# Fitting a nanobody to the helices and strands of a bacterial monooxygenase

The residue to get to know first is an arginine on one of the target's strands, offering a positive tip to pair with and a long stem to pack against. The target is an antibiotic biosynthesis monooxygenase from a Rhodospirillales bacterium, and the binder is a nanobody. Every structure and binding outcome here comes from computation, and none has been measured.

Target sequence: MSAVRIMSPSRAMKMSFRIYVFWLFAAHFRTPYGVRQTSLNHQGVPTVSQFAIFVTIKLKPGNTDAFRALILENAEAAIRDEKVCQQFQVLNDESDPDTFFFYEVYTDAAGLDNHRKTPHYQKYIAASDAMIADRNIQRCTLDAVNLKG

Starting nanobody: QVQLQESGGGLVQAGESLRLSCAASGGTFSSYDMGWFRQAPGKEREFVASIDWDGSSTYAMDFVKGRFTISRDNSKNTLYLQMNSLKPEDTAVYYCAASDLLLLTPRPIFYDYWGQGTQVTVSS

Numbering runs sequentially along each chain, with no antibody scheme. That arginine is the target's Arg135, and the nanobody reaches it and the nearby helical residues mainly through its CDR3 loop. All edits are to the binder, and each step starts from the best design so far.

## Step 1: S31N, I109R and F110Y

Ser31 in CDR1 grazes the target's Asp113. In CDR3, Ile109 makes a backbone hydrogen bond to Arg135, and Phe110 packs against Asp129, Ile132 and Arg135. If these edits are introduced, the predicted verdict is a large impairment. The variant has no reliable pose, so we cannot tell which edit is responsible.

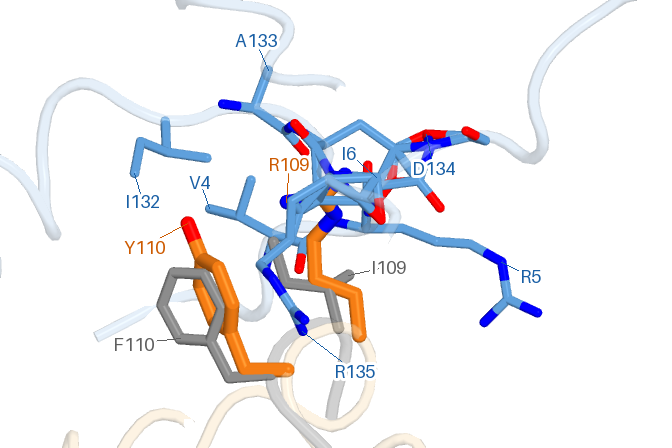
I109R and F110Y laid onto the earlier pose near Ile132, Asp134 and Arg135, with old side chains gray, new ones orange and target residues blue. Dashes in these pictures mark polar contacts in a single prediction; a bond that most other predictions lack is treated as absent in the text.

## Step 2: P108Y

Pro108 in CDR3 makes no lasting contact with the target. Looking at P108Y, the prediction is strongly unfavorable. No convincing pose emerges, and the contacts don't explain why. Perhaps this part of the loop cannot accommodate a bulky ring.

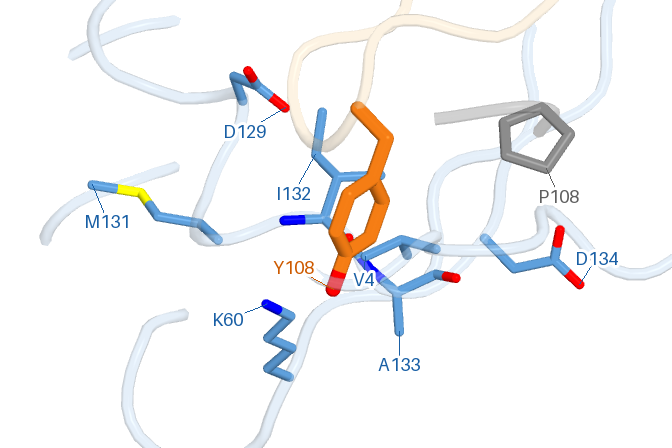
P108Y laid onto the earlier pose, near the target's Lys60, Asp129 and Ile132.

## Step 3: R107S

Arg107 in CDR3 forms a salt bridge with the target's Asp129 and hydrogen bonds to the backbone of Asp129 and Ile132, though it lies near the like-charged Lys60. In summary, R107S is a major predicted setback. The model cannot place the binder with confidence. Serine is probably too short to replace those bonds, which seem to outweigh any repulsion from Lys60.

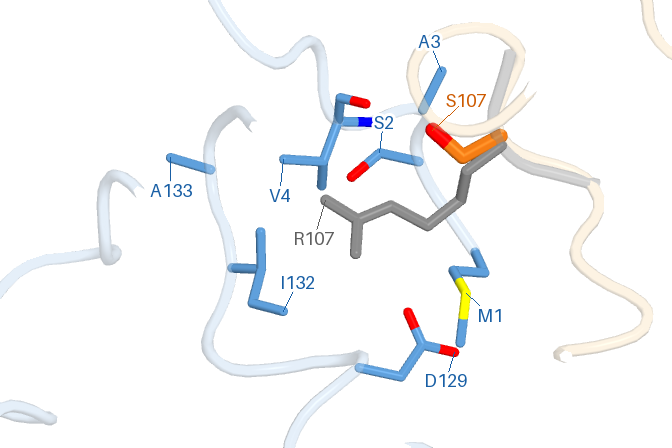
R107S laid onto the earlier pose, near the target's Asp129 and Ile132.

## Step 4: S31G, L101G and I109S

Ser31 and Ile109 sit as before, by the target's Asp113 and Arg135. Leu101 in CDR3 leans on Arg116 and Arg135 and makes a backbone hydrogen bond to Tyr121. With these edits introduced, binding is expected to be badly impaired. There is no trustworthy pose. Stripping hydrophobic bulk from CDR3 is a plausible cause, but no edit is isolated.

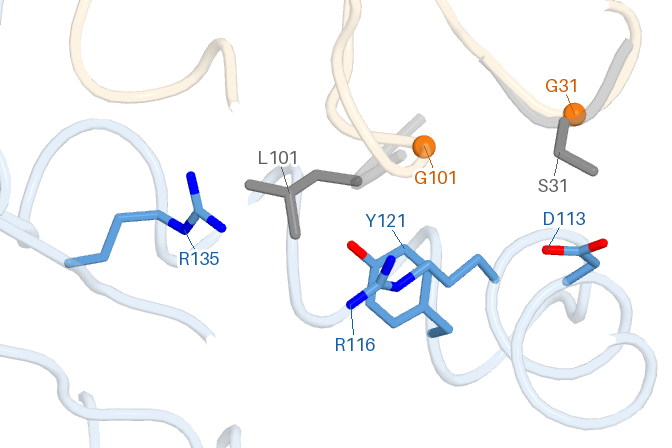
L101G and S31G laid onto the earlier pose, near the target's Asp113, Arg116, Tyr121 and Arg135.

## Step 5: S31K, D100Q and R107L

Besides Ser31, this changes Asp100 in CDR3, which pairs with the target's Arg116 and Arg139, and Arg107, which pairs with Asp129. Looking at the set, the computed verdict is heavily unfavorable. The pose is again uncertain. Neither glutamine nor leucine can form a salt bridge, which may be the trouble, although Lys31 could contribute. We still hold the starting design.

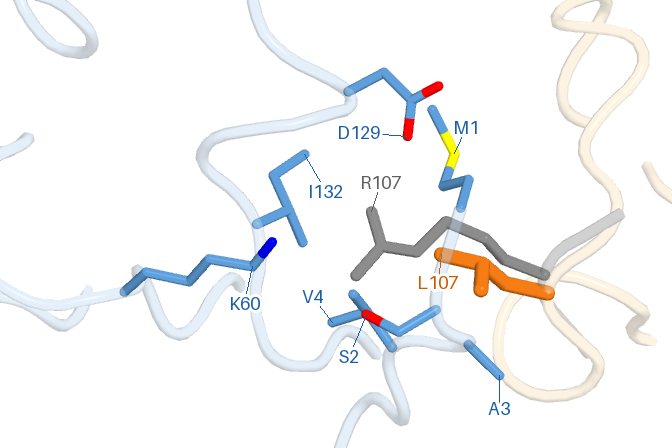
R107L laid onto the earlier pose, near the target's Lys60, Asp129 and Ile132.

## Step 6: S30T, L102G and L103I

Ser30 in CDR1 has no regular partner. In CDR3, Leu102 rests on the target's helical Arg116 and Lys117, with a backbone hydrogen bond to Gln122, while Leu103 rests on Ile125 and Asp129. The summary is a predicted improvement, and all three edits are kept.

Thr30 stays free, Gly102 keeps the Gln122 bond, and Ile103 packs only on Ile125. The binder shifts: Asp100 gains packing on Arg116 and a salt bridge to Arg135, and Leu101 reaches Ile125. The Arg107 salt bridge and the Ile109 backbone bond are lost. Removing the side chain at 102 may let the loop settle better, though this step cannot apportion credit.

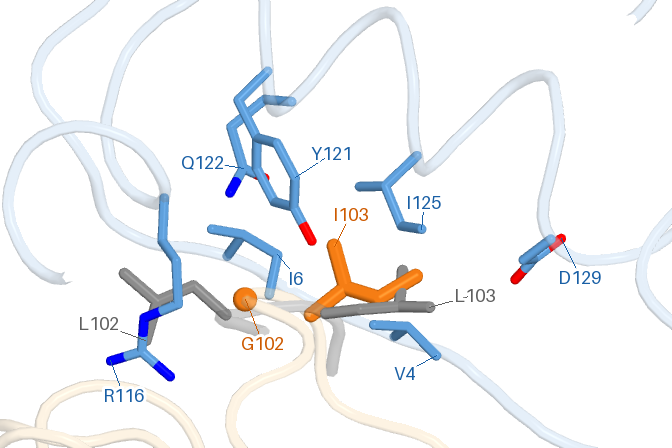
L102G and L103I beside the target's Arg116, Gln122, Ile125 and Asp129.

## Step 7: L101I and P108A

Leu101 now packs on the target's Ile125 and Arg135 and bonds to Tyr121 through its backbone. Pro108 still has no steady partner. If this pair is introduced, the predicted verdict is improvement, so both carry forward.

Ile101 keeps the same partners and Ala108 gains none, but the pose moves and Arg107 recovers its salt bridge with Asp129. Either isoleucine's branching or the release of proline's backbone constraint could be behind that.

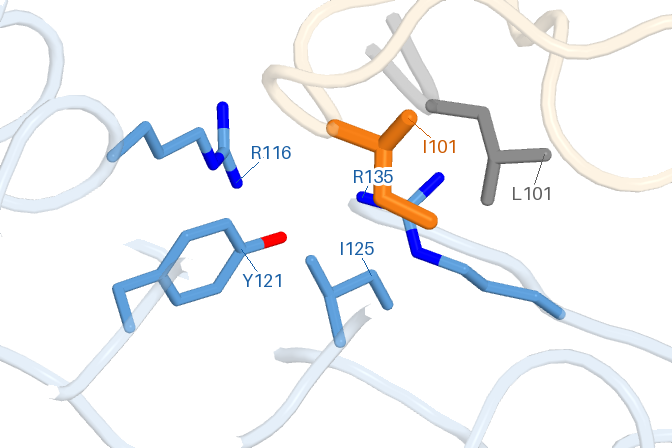
L101I among the target's Arg116, Tyr121, Ile125 and Arg135.

## Step 8: D33V

In the best design so far, Asp33 in CDR1 forms a salt bridge with the target's Arg11. Looking at D33V, the modelled verdict is favorable, and the edit stays. Valine makes no steady contact and the binder repositions, so the contacts don't explain the gain. Possibly the bridge was holding it at a less suitable angle.

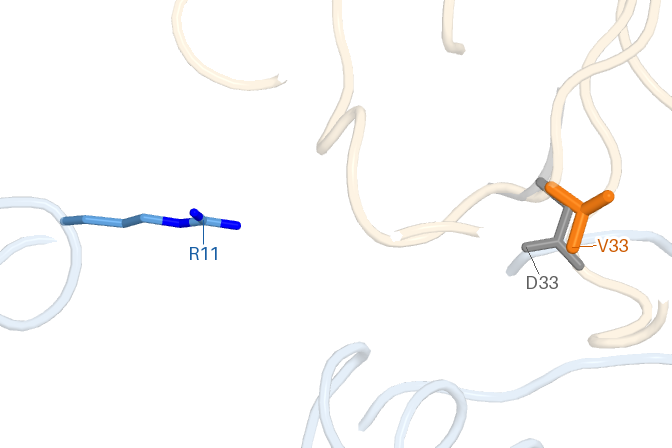
D33V and the target's Arg11.

## Step 9: G102L

Gly102 touches the target through its backbone bond to Gln122, and this edit restores the original leucine. In summary, it is a large predicted setback.

Leucine keeps that bond and packs on Arg116 and Lys117, and Asp100 gains packing on Arg116. However, Ile101 loses its bond to Tyr121, and the binder's Asp112 comes off Ile137. I infer that bulk here disturbs the rest of the loop, which supports a role for glycine in step 6.

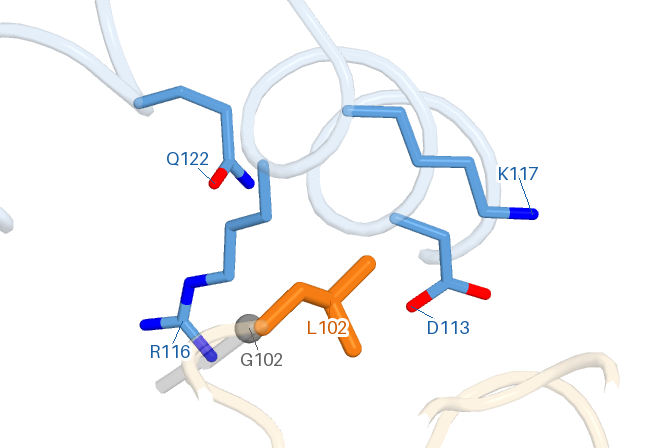
G102L beside the target's Asp113, Arg116, Lys117 and Gln122.

## Step 10: R107H

Arg107 holds the target's Asp129 by a salt bridge, and the Asp129 and Ile132 backbone by hydrogen bonds. If histidine is introduced, the predicted verdict is severe impairment.

His107 finds no stable partner and the pose shifts, costing Asp100 its bridge to Arg139 and Asp112 its packing on Ile137. Like serine and leucine, the mostly neutral histidine lacks arginine's reach and charge, which this spot appears to need.

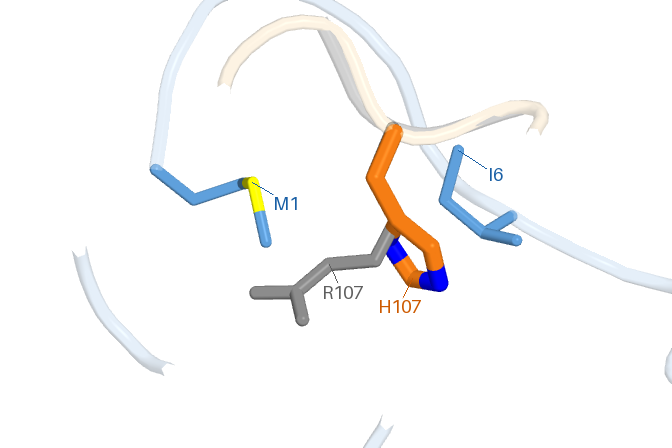
R107H with the old binder laid onto the new pose, near the target's Met1 and Ile6.

## Step 11: F110Y

Phe110 lies against the target's Asp129, Ile132 and Arg135. Looking at F110Y alone, the prediction is favorable, and it joins the best design so far.

As the pose adjusts, tyrosine gives up Ile132, still packs on Asp129 and Arg135, and adds a hydrogen bond to Asp129. A hydroxyl probably suits a ring position next to a carboxylate. The same edit was part of step 1, where its companions or the earlier background may have masked its value.

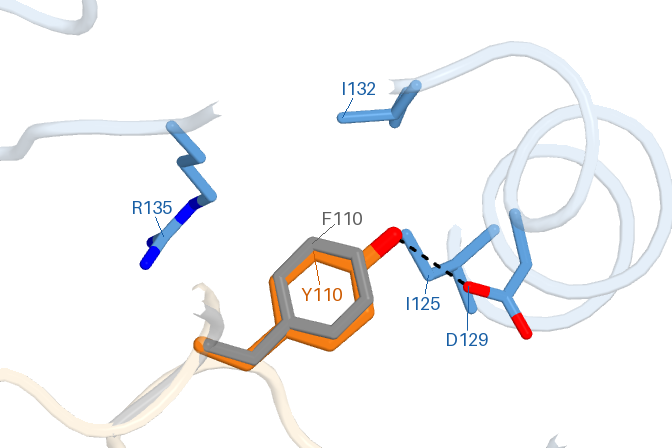
F110Y with the old binder laid onto the new pose, near the target's Asp129, Ile132 and Arg135.

## Step 12: Y32G, T105V and I109Y

Tyr32 in CDR1 brushes the target's Arg139, Thr105 in CDR3 has no consistent contact, and Ile109 now packs on Ile132 and Asp134. The summary for these edits is a steep predicted setback. Without a dependable pose, we cannot separate crowding at 109 from changes in loop shape at 32 or 105.

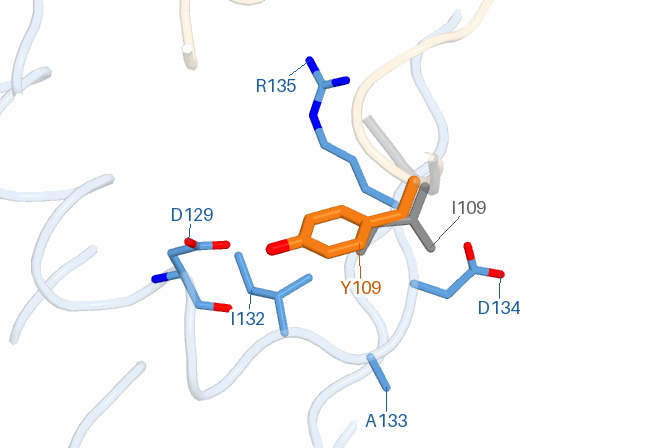
I109Y laid onto the earlier pose, near the target's Ile132, Asp134 and Arg135.

## Step 13: I101D

Ile101 packs on the target's Ile125 and Arg135, with its backbone bonded to Tyr121. If aspartate is introduced, binding is predicted to be greatly impaired.

Asp101 packs on Arg135 and forms a salt bridge with it, but loses Ile125 and Tyr121 as the binder moves. Asp100 also loses its own bridge to Arg135. The new charge seems merely to displace its neighbor, at the cost of hydrophobic packing.

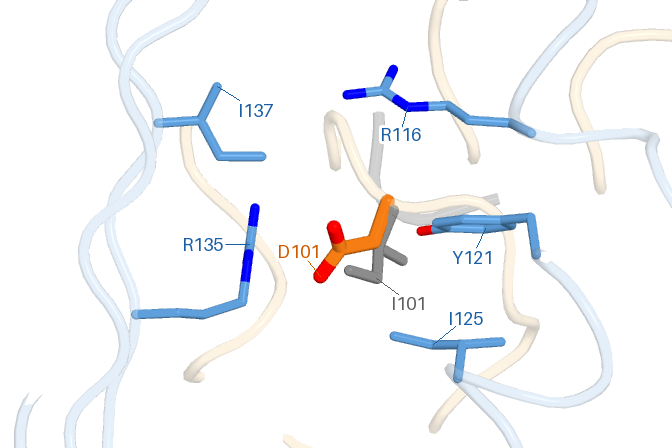
I101D among the target's Tyr121, Ile125, Arg135 and Ile137.

## Step 14: I101L

The same Ile101, set against the target's Ile125 and Arg135, returns to leucine. Looking at this edit, the computed verdict is sharply unfavorable.

Leu101 keeps the Tyr121 bond but trades Ile125 and Arg135 for Arg116. In the shifted pose, Tyr110 gains a backbone bond to Arg135 while Asp100 loses its bridge there. Leucine did reach Ile125 in step 6, so I suspect isoleucine's shape matters particularly in the loop as it now stands.

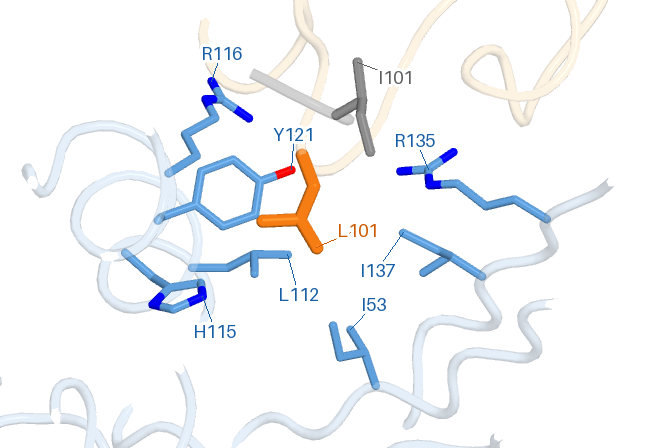
I101L among the target's Arg116, Tyr121, Arg135 and Ile137.

## Step 15: I109T and D112Y

Ile109 rests on the target's Ile132 and Asp134. The binder's Asp112, in CDR3, pairs with Arg135 and packs on Ile137. In summary, the pair is a major predicted setback. No firm pose results, and losing the charge, the hydrophobic packing or both could be responsible.

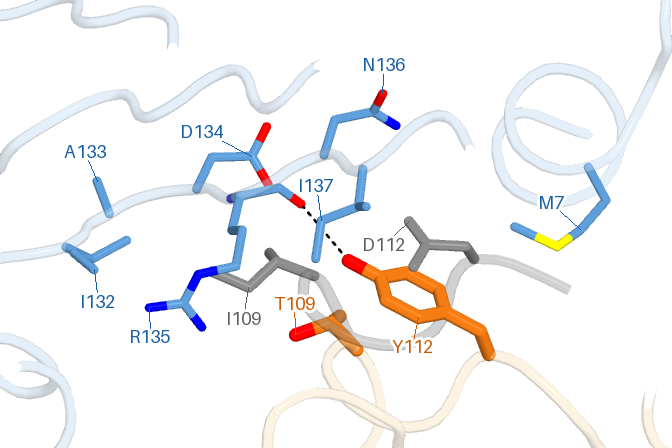
D112Y and I109T laid onto the earlier pose, near the target's Ile132, Asp134, Arg135 and Ile137.

## What this target wants from a binder

The best design overall comes from step 11 and carries S30T, D33V, L101I, L102G, L103I, P108A and F110Y. Its modelled interface is confident, and it is predicted to bind far better than the start.

Final nanobody: QVQLQESGGGLVQAGESLRLSCAASGGTFTSYVMGWFRQAPGKEREFVASIDWDGSSTYAMDFVKGRFTISRDNSKNTLYLQMNSLKPEDTAVYYCAASDIGILTPRAIYYDYWGQGTQVTVSS

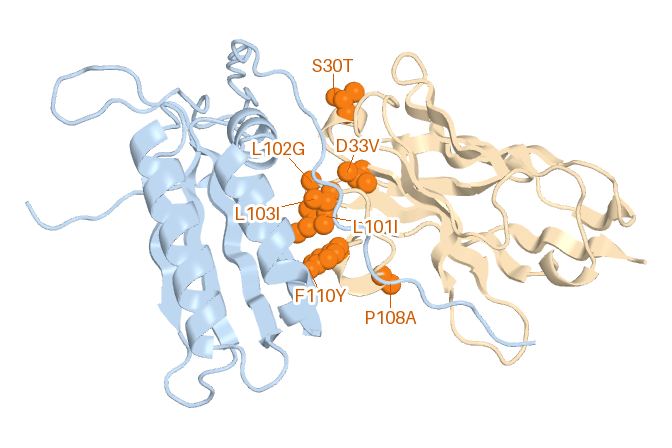
The whole final complex, with the target pale blue, the binder pale orange and side chains that differ from the start as orange spheres.

The predictions favor a CDR3 that matches the target's charges. The binder's Asp100 pairs with Arg116, Arg135 and Arg139, and its Asp112 with Arg135, although neither was edited alone. Arg107 supplies the long, positive side chain for Asp129 and the nearby backbone, and Tyr110 adds a ring that also hydrogen bonds to Asp129.

Around those charges, the models favor compact hydrophobic packing: Ile101 against the target's Ile125 and Arg135, and glycine at 102 so the loop can sit close. Ile103 on Ile125 and Ile109 on Ile132 and Asp134 complete the patch, with less direct evidence. Outside CDR3, Ser31 hydrogen bonds to the target's Asp113, Trp53 in CDR2 packs on Lys117, and valine is preferred to aspartate at 33.

They argue against shortening or neutralizing Arg107, putting leucine at 102, aspartate or leucine at 101, or tyrosine at 108. A new contact is worth little in these models if it pulls the rest of the loop away from its partners.